# Side-chain replacements in a minibinder against an alpha-glucosidase C-terminal domain-containing protein

The target is an alpha-glucosidase C-terminal domain-containing protein from Eubacteriales.

Target sequence: MFLNKKLIELRKNEDVIAYGDYIQLLEDHPKVYAYERNYNGEKLLVINNFYGEECLVDLSKEIEGLENYNKSILISNYKDSTLDLLNLKLRPYESIVYKLEK

Starting binder sequence: QKIFKLIEELFENNEDNPEEGFIPVLIVLAVFLSPEERDALEEIVEEVEEELEEASEEDENEVIREAMIKLAELYVKVRERRQQ

The predicted pose of the binder on its target:
């Protein structure tokens, strides 16, 4: 099971998951569901394209100081998802969890 | 709730593979779950996949729809619990 193996990647982030804040992002986007979890300087960013077509997303207006974070991917249903959050092109149903650290 | 609107639109615009919408729903939920709840979720996903392998083509969309709605309801419930 592809997704089942990916959920193991969350084990290192249990404090953010258990105690983090919740902030919805891109609330007005008609096709993308996104939110972030924040705890003690760590951030998980969850972004999902719910449509069968490409969507372009720019997170710089949603997340202050985005360029100052070290970025990595914890989970994606695609193999080659980008770390460029200013020009994030989400493919059909592309669903990603990013880890952002300072 | 935006997530339910997105799920409805996925099935209204059912031109592609609606089961692919299952993945975003699972990922939305997973970041709110404890390790034990995630293990249980993985078992549920396996059960749904087995049911889909045995279902007729007509029944598959209903299995997917019911699973997505149940998972989205759980997500909202867990999210609200964690924010209190």
């Amino acid at each position: 099971m592809f997704l089942n193996k990916k959920l193991i990647e969350l084990r290192k982030n249990e404090d953010v998951i258990a105690y983090g804040d919740y902030i919805q992002l891109l609330e007005d986007h008609p096709k993308v569901y996104a939110y972030e979890r924040n705890y003690n300087g760590e951030k998980l960013l969850v972004i999902n394209n719910f449509y069968g077509e490409e969507c372009l997303v720019d997170l710089s207006k949603e997340i202050e100081g985005l360029e100052n974070y070290n970025k990595s991917i914890l989970i994606s249903n695609y193999k080659d998802s980008t770390l460029d959050l200013l020009n994030l092109k989400l493919r059909p149903y592309e669903s990603i969890v990013y880890k952002l650290e300072k | 709730q935006k997530i339910f609107k997105l799920i409805e639109e996925l099935f209204e615009n059912n031109e592609d593979n609606p089961e692919e919408g299952f993945i975003p729903v699972l990922i939305v939920l997973a970041v709110f779950l404890s390790p034990e709840e995630r293990d249980a979720l993985e078992e549920i996903v396996e059960e749904v996949e087995e049911e889909l392998e045995e279902a007729s083509e007509e029944d598959e969309n209903e299995v997917i729809r019911e699973a997505m709605i149940k998972l989205a309801e759980l997500y909202v419930k867990v999210r609200e619990r964690r924010q209190q």

All structures and binding effects described here come from computed models of the complex, not from measurements.

## E9H, G21A and V31P

With E9H, G21A and V31P, predicted binding is much weaker than for the starting design. Binder H9 still touches target Y51 but lacks the glutamate's hydrogen bond, and A21 makes no lasting contact. Binder V31 lies against target Y35, V46 and V97 and hydrogen-bonds through its backbone to R37; proline keeps only Y35. The binder shifts, and the starting design is retained.

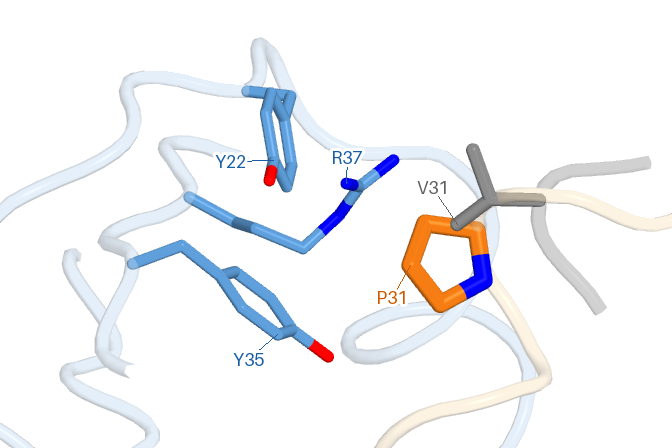
V31P near target Y22, Y35 and R37, with the old binder overlaid on the new pose (old side chain gray, new orange, target residues blue). These views use one predicted model apiece and draw its polar contacts as dashes; the text follows the consensus of the predictions, so the two can differ.

## E9H and V31P

The mutant carrying E9H and V31P is computed to be strongly unfavorable. Again the binder shifts, losing its hydrogen bonds to target Y51 and R37, while P31 rests against target Y22 and Y35. G21A is therefore not needed for a large loss, though the other two replacements remain unseparated.

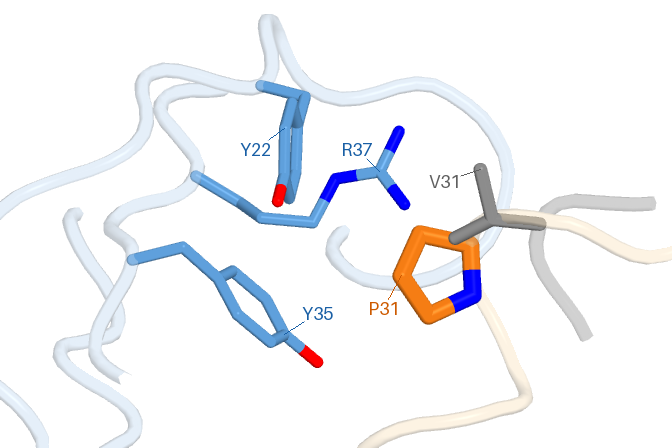
V31P beside target Y22, Y35 and R37, with the old binder overlaid on the new pose.

## L10I, I23N and E49N

Together, L10I, I23N and E49N are predicted to be very harmful. Beforehand, binder L10 grazes target F50 and Y93, binder I23 meets target N77, and binder E49 meets target M1. The mutant cannot be placed reliably on the target, so no new contacts are available to explain the result.

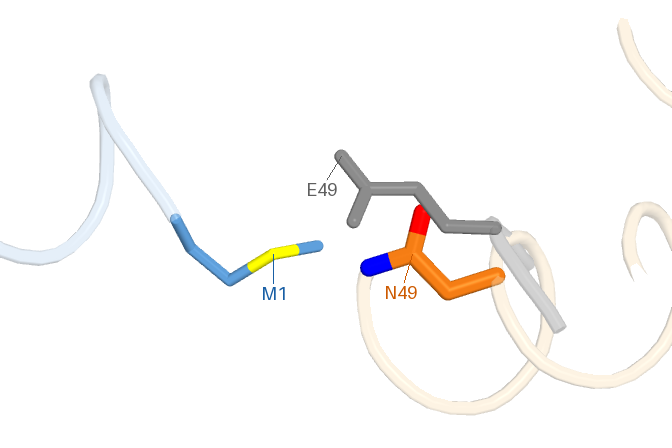
E49N near target M1, with the mutant overlaid on the earlier pose.

## D16S, R38W and R82I

Predicted binding is weaker with D16S, R38W and R82I. Binder R38 forms a salt bridge with target E14; tryptophan gives this up and spreads over target L7, L10, R11 and I17. Neither S16 nor I82 of the binder holds a steady contact. The broader surface may not repay the lost charge pair.

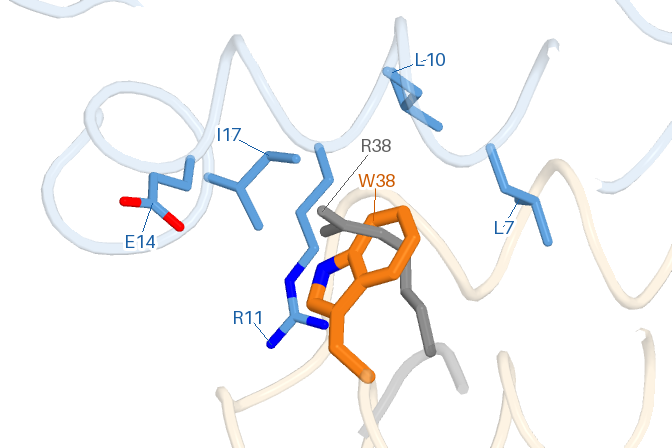
R38W among target L7, L10, R11, E14 and I17.

## V28H and V31P

The pairing of V28H with V31P is computed to be highly unfavorable. At binder position 28, the side chain leaves target Y33 for Y35 and F50. Binder P31 meets target L10 and V46 but loses Y35 and V97. Its backbone hydrogen bond to target R37 survives here, so breaking that bond cannot explain every proline mutant. Disturbed nonpolar packing is a more consistent possibility.

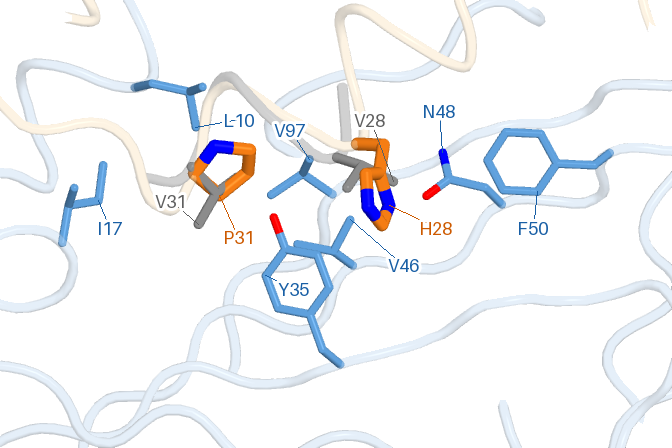
V31P and V28H with target L10, I17, Y35, V46, N48, F50 and V97.

## K2Y and R38K

K2Y with R38K makes predicted binding much weaker. Binder K2 hydrogen-bonds to the backbone of target L26, E27, H29 and V32, an arrangement suited to an ammonium group on a flexible arm. Tyrosine retains only the bond to H29. Binder K38, though still positive, touches target R11 instead of pairing with E14. Either polar loss could contribute.

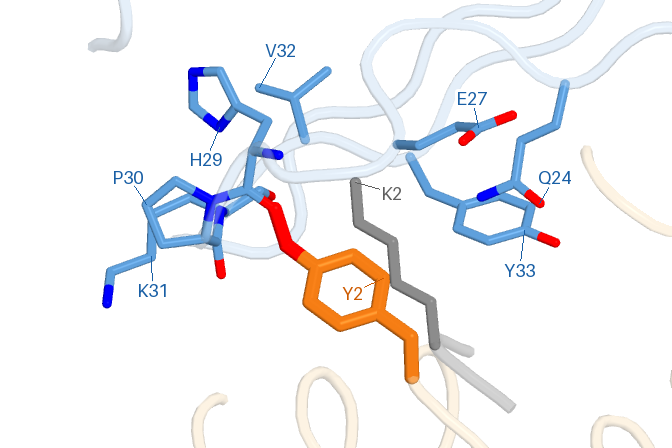
K2Y beside target Q24, E27, H29, P30, K31, V32 and Y33.

## L10A, F32Y and R82Q

The combination of L10A, F32Y and R82Q is predicted to be harmful. Binder F32 sits against target Y22, Y35 and R37; tyrosine loses R37 while gaining a backbone hydrogen bond to Y35. Binder P35 also parts from target E14. Binder positions 10 and 82 have little contact before or after, and these modest changes reveal no clear cause.

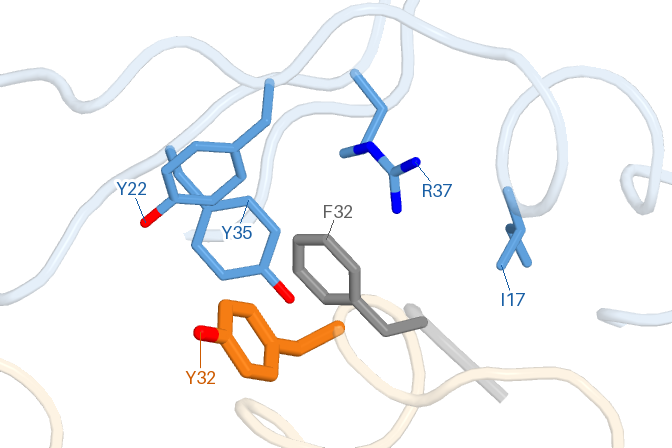
F32Y with target I17, Y22, Y35 and R37.

## P24Q and F32V

Introducing P24Q and F32V is computed to be unfavorable. Binder Q24 exchanges proline's contacts with target N48 and F50 for hydrogen bonds to S95 and the backbone of N49 and Y93. The small binder V32 only skims the surface that phenylalanine covered. The new bonds apparently do not make up for the lost packing, and the starting design remains the best design so far.

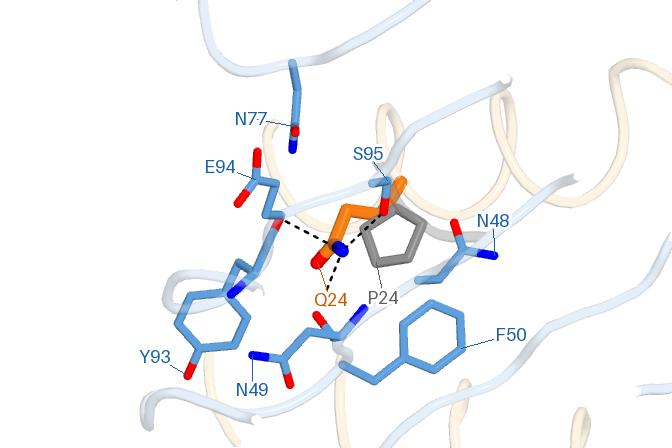
P24Q among target N48, N49, F50, N77, Y93, E94 and S95.

## I27V and E42Y

Predicted binding is stronger with I27V and E42Y. Binder I27 touches target L3, I75 and S95, whereas valine touches F2 and S95, and neighboring binder V28 gains target N48 and F50. At binder position 42, tyrosine keeps the contact with target N4, adds a hydrogen bond to it and reaches L7. A shorter side chain may let the second helix settle while the ring extends the interface. Both replacements are carried forward.

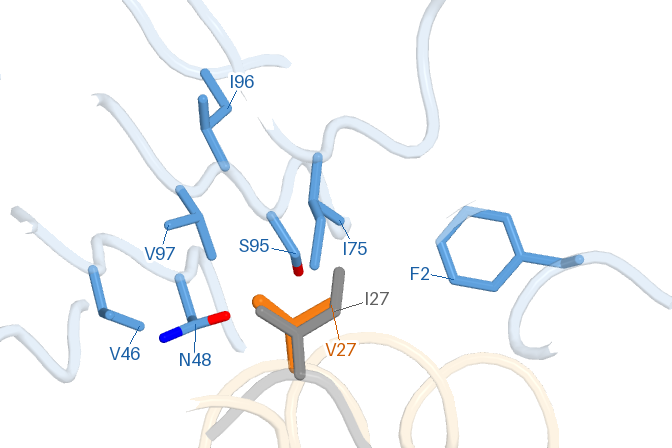
I27V with target F2, V46, N48, I75, S95, I96 and V97.

## E20K, I23E and Y75F

Adding E20K, I23E and Y75F is predicted to be very helpful. Binder I23 merely rests against target N77; glutamate hydrogen-bonds to N4 and N77 and lies along L7. Binder K20 keeps its predecessor's contact with target Y93. Binder F75 gives up the hydrogen bonds to target Y22 and Y33 but nestles against both residues and Y35.

Binder E19, F22 and L26 also gain target M1, L3 and I8, respectively. Binder E23 may help hold this N-terminal segment in place, although its effect is not isolated. All three replacements join the best design so far.

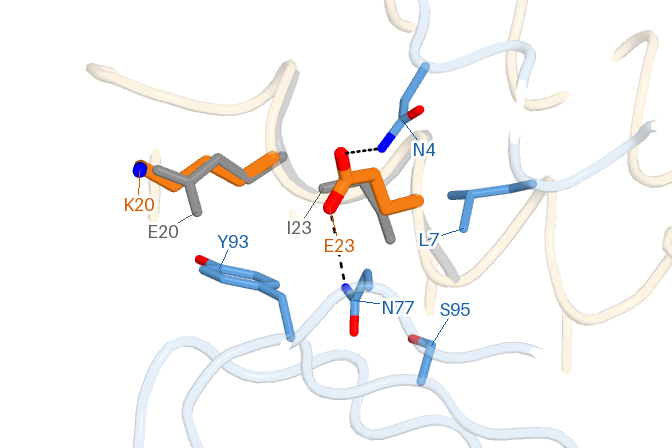
I23E and E20K with target N4, L7, N77, Y93 and S95.

## G21A and V28H

Against this updated design, G21A with V28H is computed to be strongly unfavorable. Binder A21 makes fuller contact with target Y93. Binder H28 gains a hydrogen bond to target Y35 but loses valine's contacts with Y33, N48 and F50, and binder E23 separates from target N4. A larger, polar ring may fit poorly in this mostly aromatic patch.

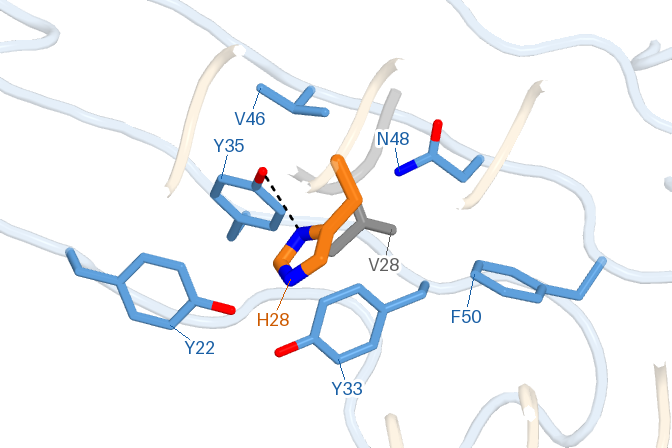
V28H among target Y22, Y33, Y35, V46, N48 and F50.

## P24G and V27I

P24G and V27I give weaker predicted binding. Binder G24 makes a backbone hydrogen bond to target S95 but has no ring to lay against F50 and Y93. The restored binder I27 contacts target I75, S76, N77 and S95, without valine's reach to L7 and N48. The result fits a preference for compact nonpolar side chains here, without showing which position matters more.

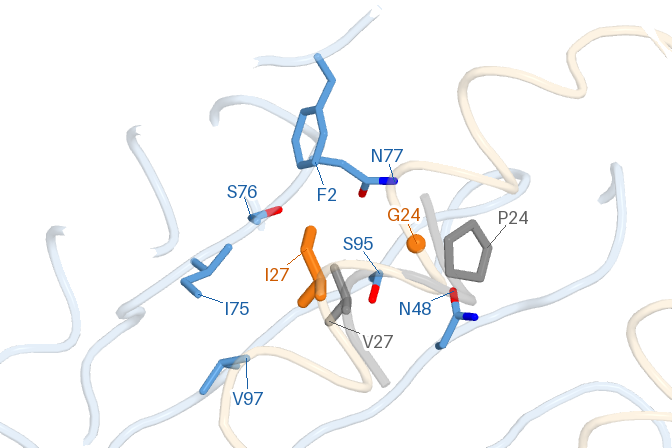
V27I and P24G with target F2, N48, I75, S76, N77, S95 and V97.

## G21A and V45E

The mutant with G21A and V45E is predicted to be very harmful. Binder V45 lies against target L3 and K5, while glutamate touches only M1. Binder A21 has no stable partner, and binder E23 loses its bond to target N4. A charge beside the target's leucine may be costly, but G21A, present only in poorly performing mutants, could also contribute.

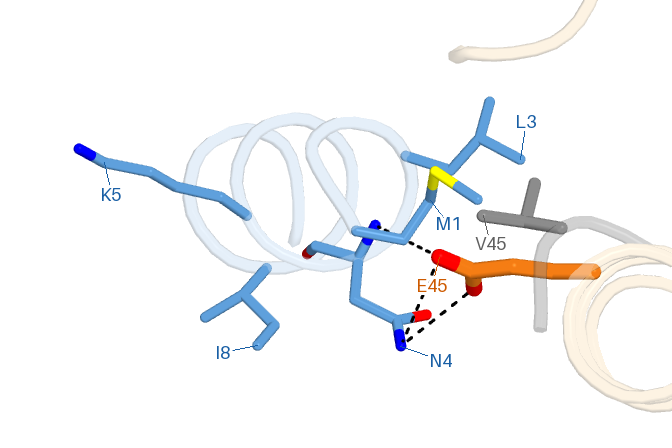
V45E near target M1, L3, N4, K5 and I8.

## K2L and L52Y

Predicted binding becomes far weaker with K2L and L52Y. The hydrocarbon side chain of binder L2 cannot reproduce lysine's hydrogen bonds to the target backbone and only brushes target Q24. Binder Y52 loses leucine's contact with target M1. As with K2Y, loss of the lysine anchor is a plausible cause.

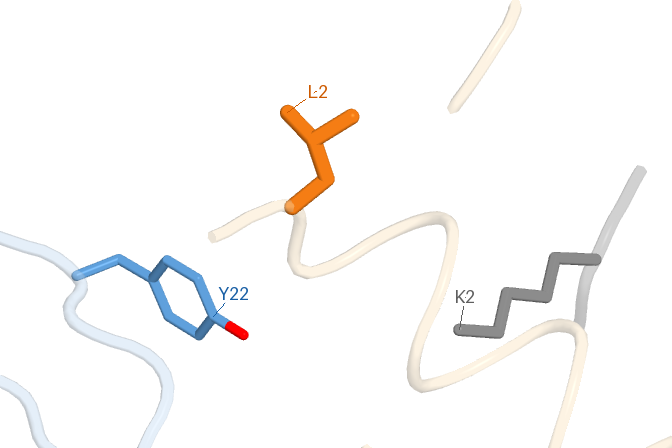
K2L with target Y22, the old binder overlaid on the new pose.

## E9D and E23I

Combining E9D and E23I is computed to be highly unfavorable. Aspartate at binder position 9 keeps the charge but loses the hydrogen bond to target Y51, perhaps for lack of reach. Binder I23 still touches target N77 but cannot form glutamate's bonds to N4 and N77. This supports a role for binder E23, though E9D may share the cost.

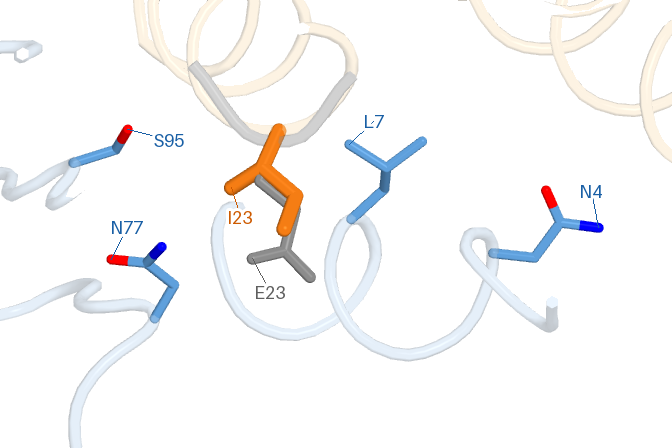
E23I with target N4, L7, N77 and S95.

## N13Y, K20F and E49F

With N13Y, K20F and E49F, predicted binding is much weaker. Binder Y13 only grazes target Y93, which binder F20 contacts as lysine did. In the best design so far, binder E49 touches target F2, hydrogen-bonds to the backbone of L3 and forms a salt bridge with K5. Phenylalanine keeps none of these, which probably contributes to the decline.

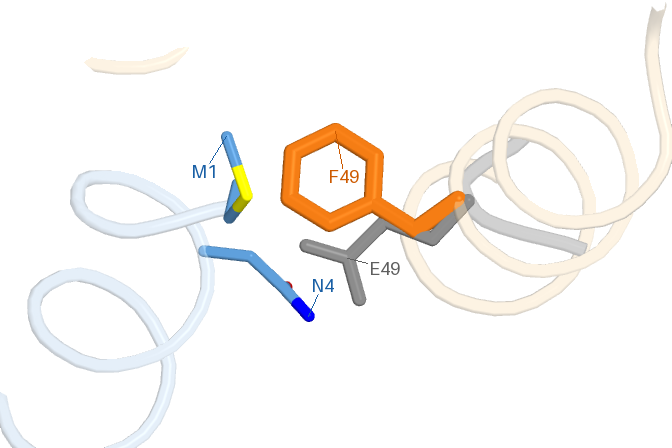
E49F near target M1 and N4, with the old binder overlaid on the new pose.

## K2H, V27A and V28Y

The replacements K2H, V27A and V28Y are together predicted to be very harmful. Binder H2 bonds to target Q24 in place of lysine's backbone network, and binder A27 scarcely reaches the target. Binder Y28 adds side-chain contacts with target Y35 and V46, but the whole binder shifts and its L6 leaves target K31 and F50. Extra bulk at one site apparently cannot offset the losses around it.

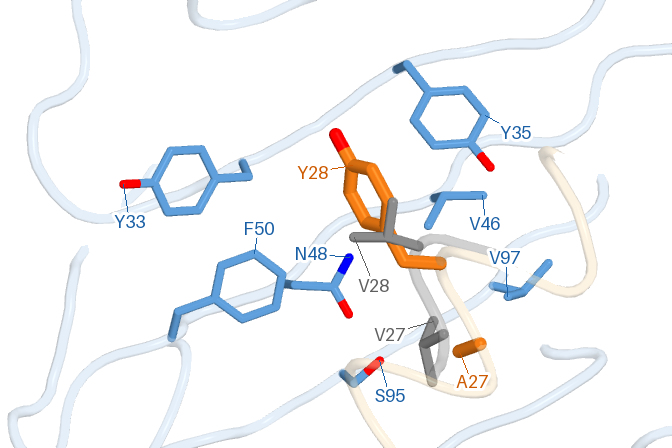
V28Y and V27A among target Y33, Y35, V46, N48, F50, S95 and V97.

## The design with E20K, I23E, I27V, E42Y and Y75F

The best design overall carries these five replacements, and its predicted binding is much stronger than that of the starting design, with a confidently modelled interface.

Final binder sequence: QKIFKLIEELFENNEDNPEKGFEPVLVVLAVFLSPEERDALYEIVEEVEEELEEASEEDENEVIREAMIKLAELFVKVRERRQQ

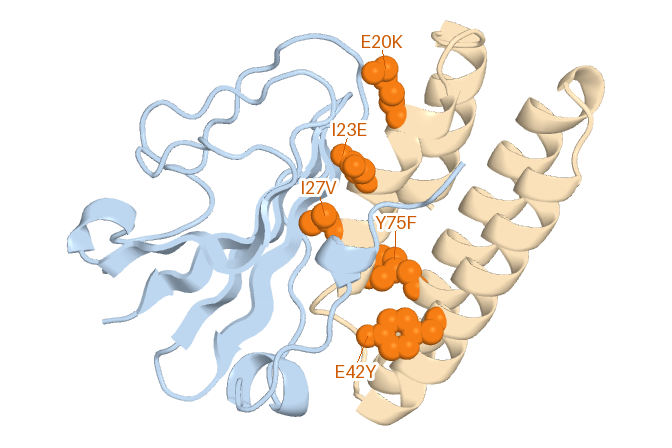
The final complex, with the target pale blue, the binder pale orange and the side chains that differ from the start as orange spheres.

## What this target wants from a binder

Because every mutant combines replacements, preferences at single positions are inferences. At the center, the predictions favor compact nonpolar binder residues: P24 against target F50 and Y93, V27 against target L7, N48 and S95, V28 against target Y33, N48 and F50, and V31 against target I17, L44 and V97. Phenylalanines at binder positions 32 and 75 suit the aromatic patch around target Y22 and Y35.

Around this center, they favor long polar side chains with specific partners. Binder K2 holds the target backbone at L26, E27, H29 and V32, E9 reaches target Y51, and E23 links target N4 and N77. Along the target's N-terminal segment, binder R38 and Y42 bond to the backbone of target I8, V45 covers target L3, and E49 pairs with target K5.

The predictions disfavor mutants that remove these polar anchors or that give the binder proline at 31, a bulky ring at 28, glycine or glutamine at 24, alanine at 21 or glutamate at 45. New hydrogen bonds and larger side chains look most promising where they extend the interface and leave its central fit largely intact.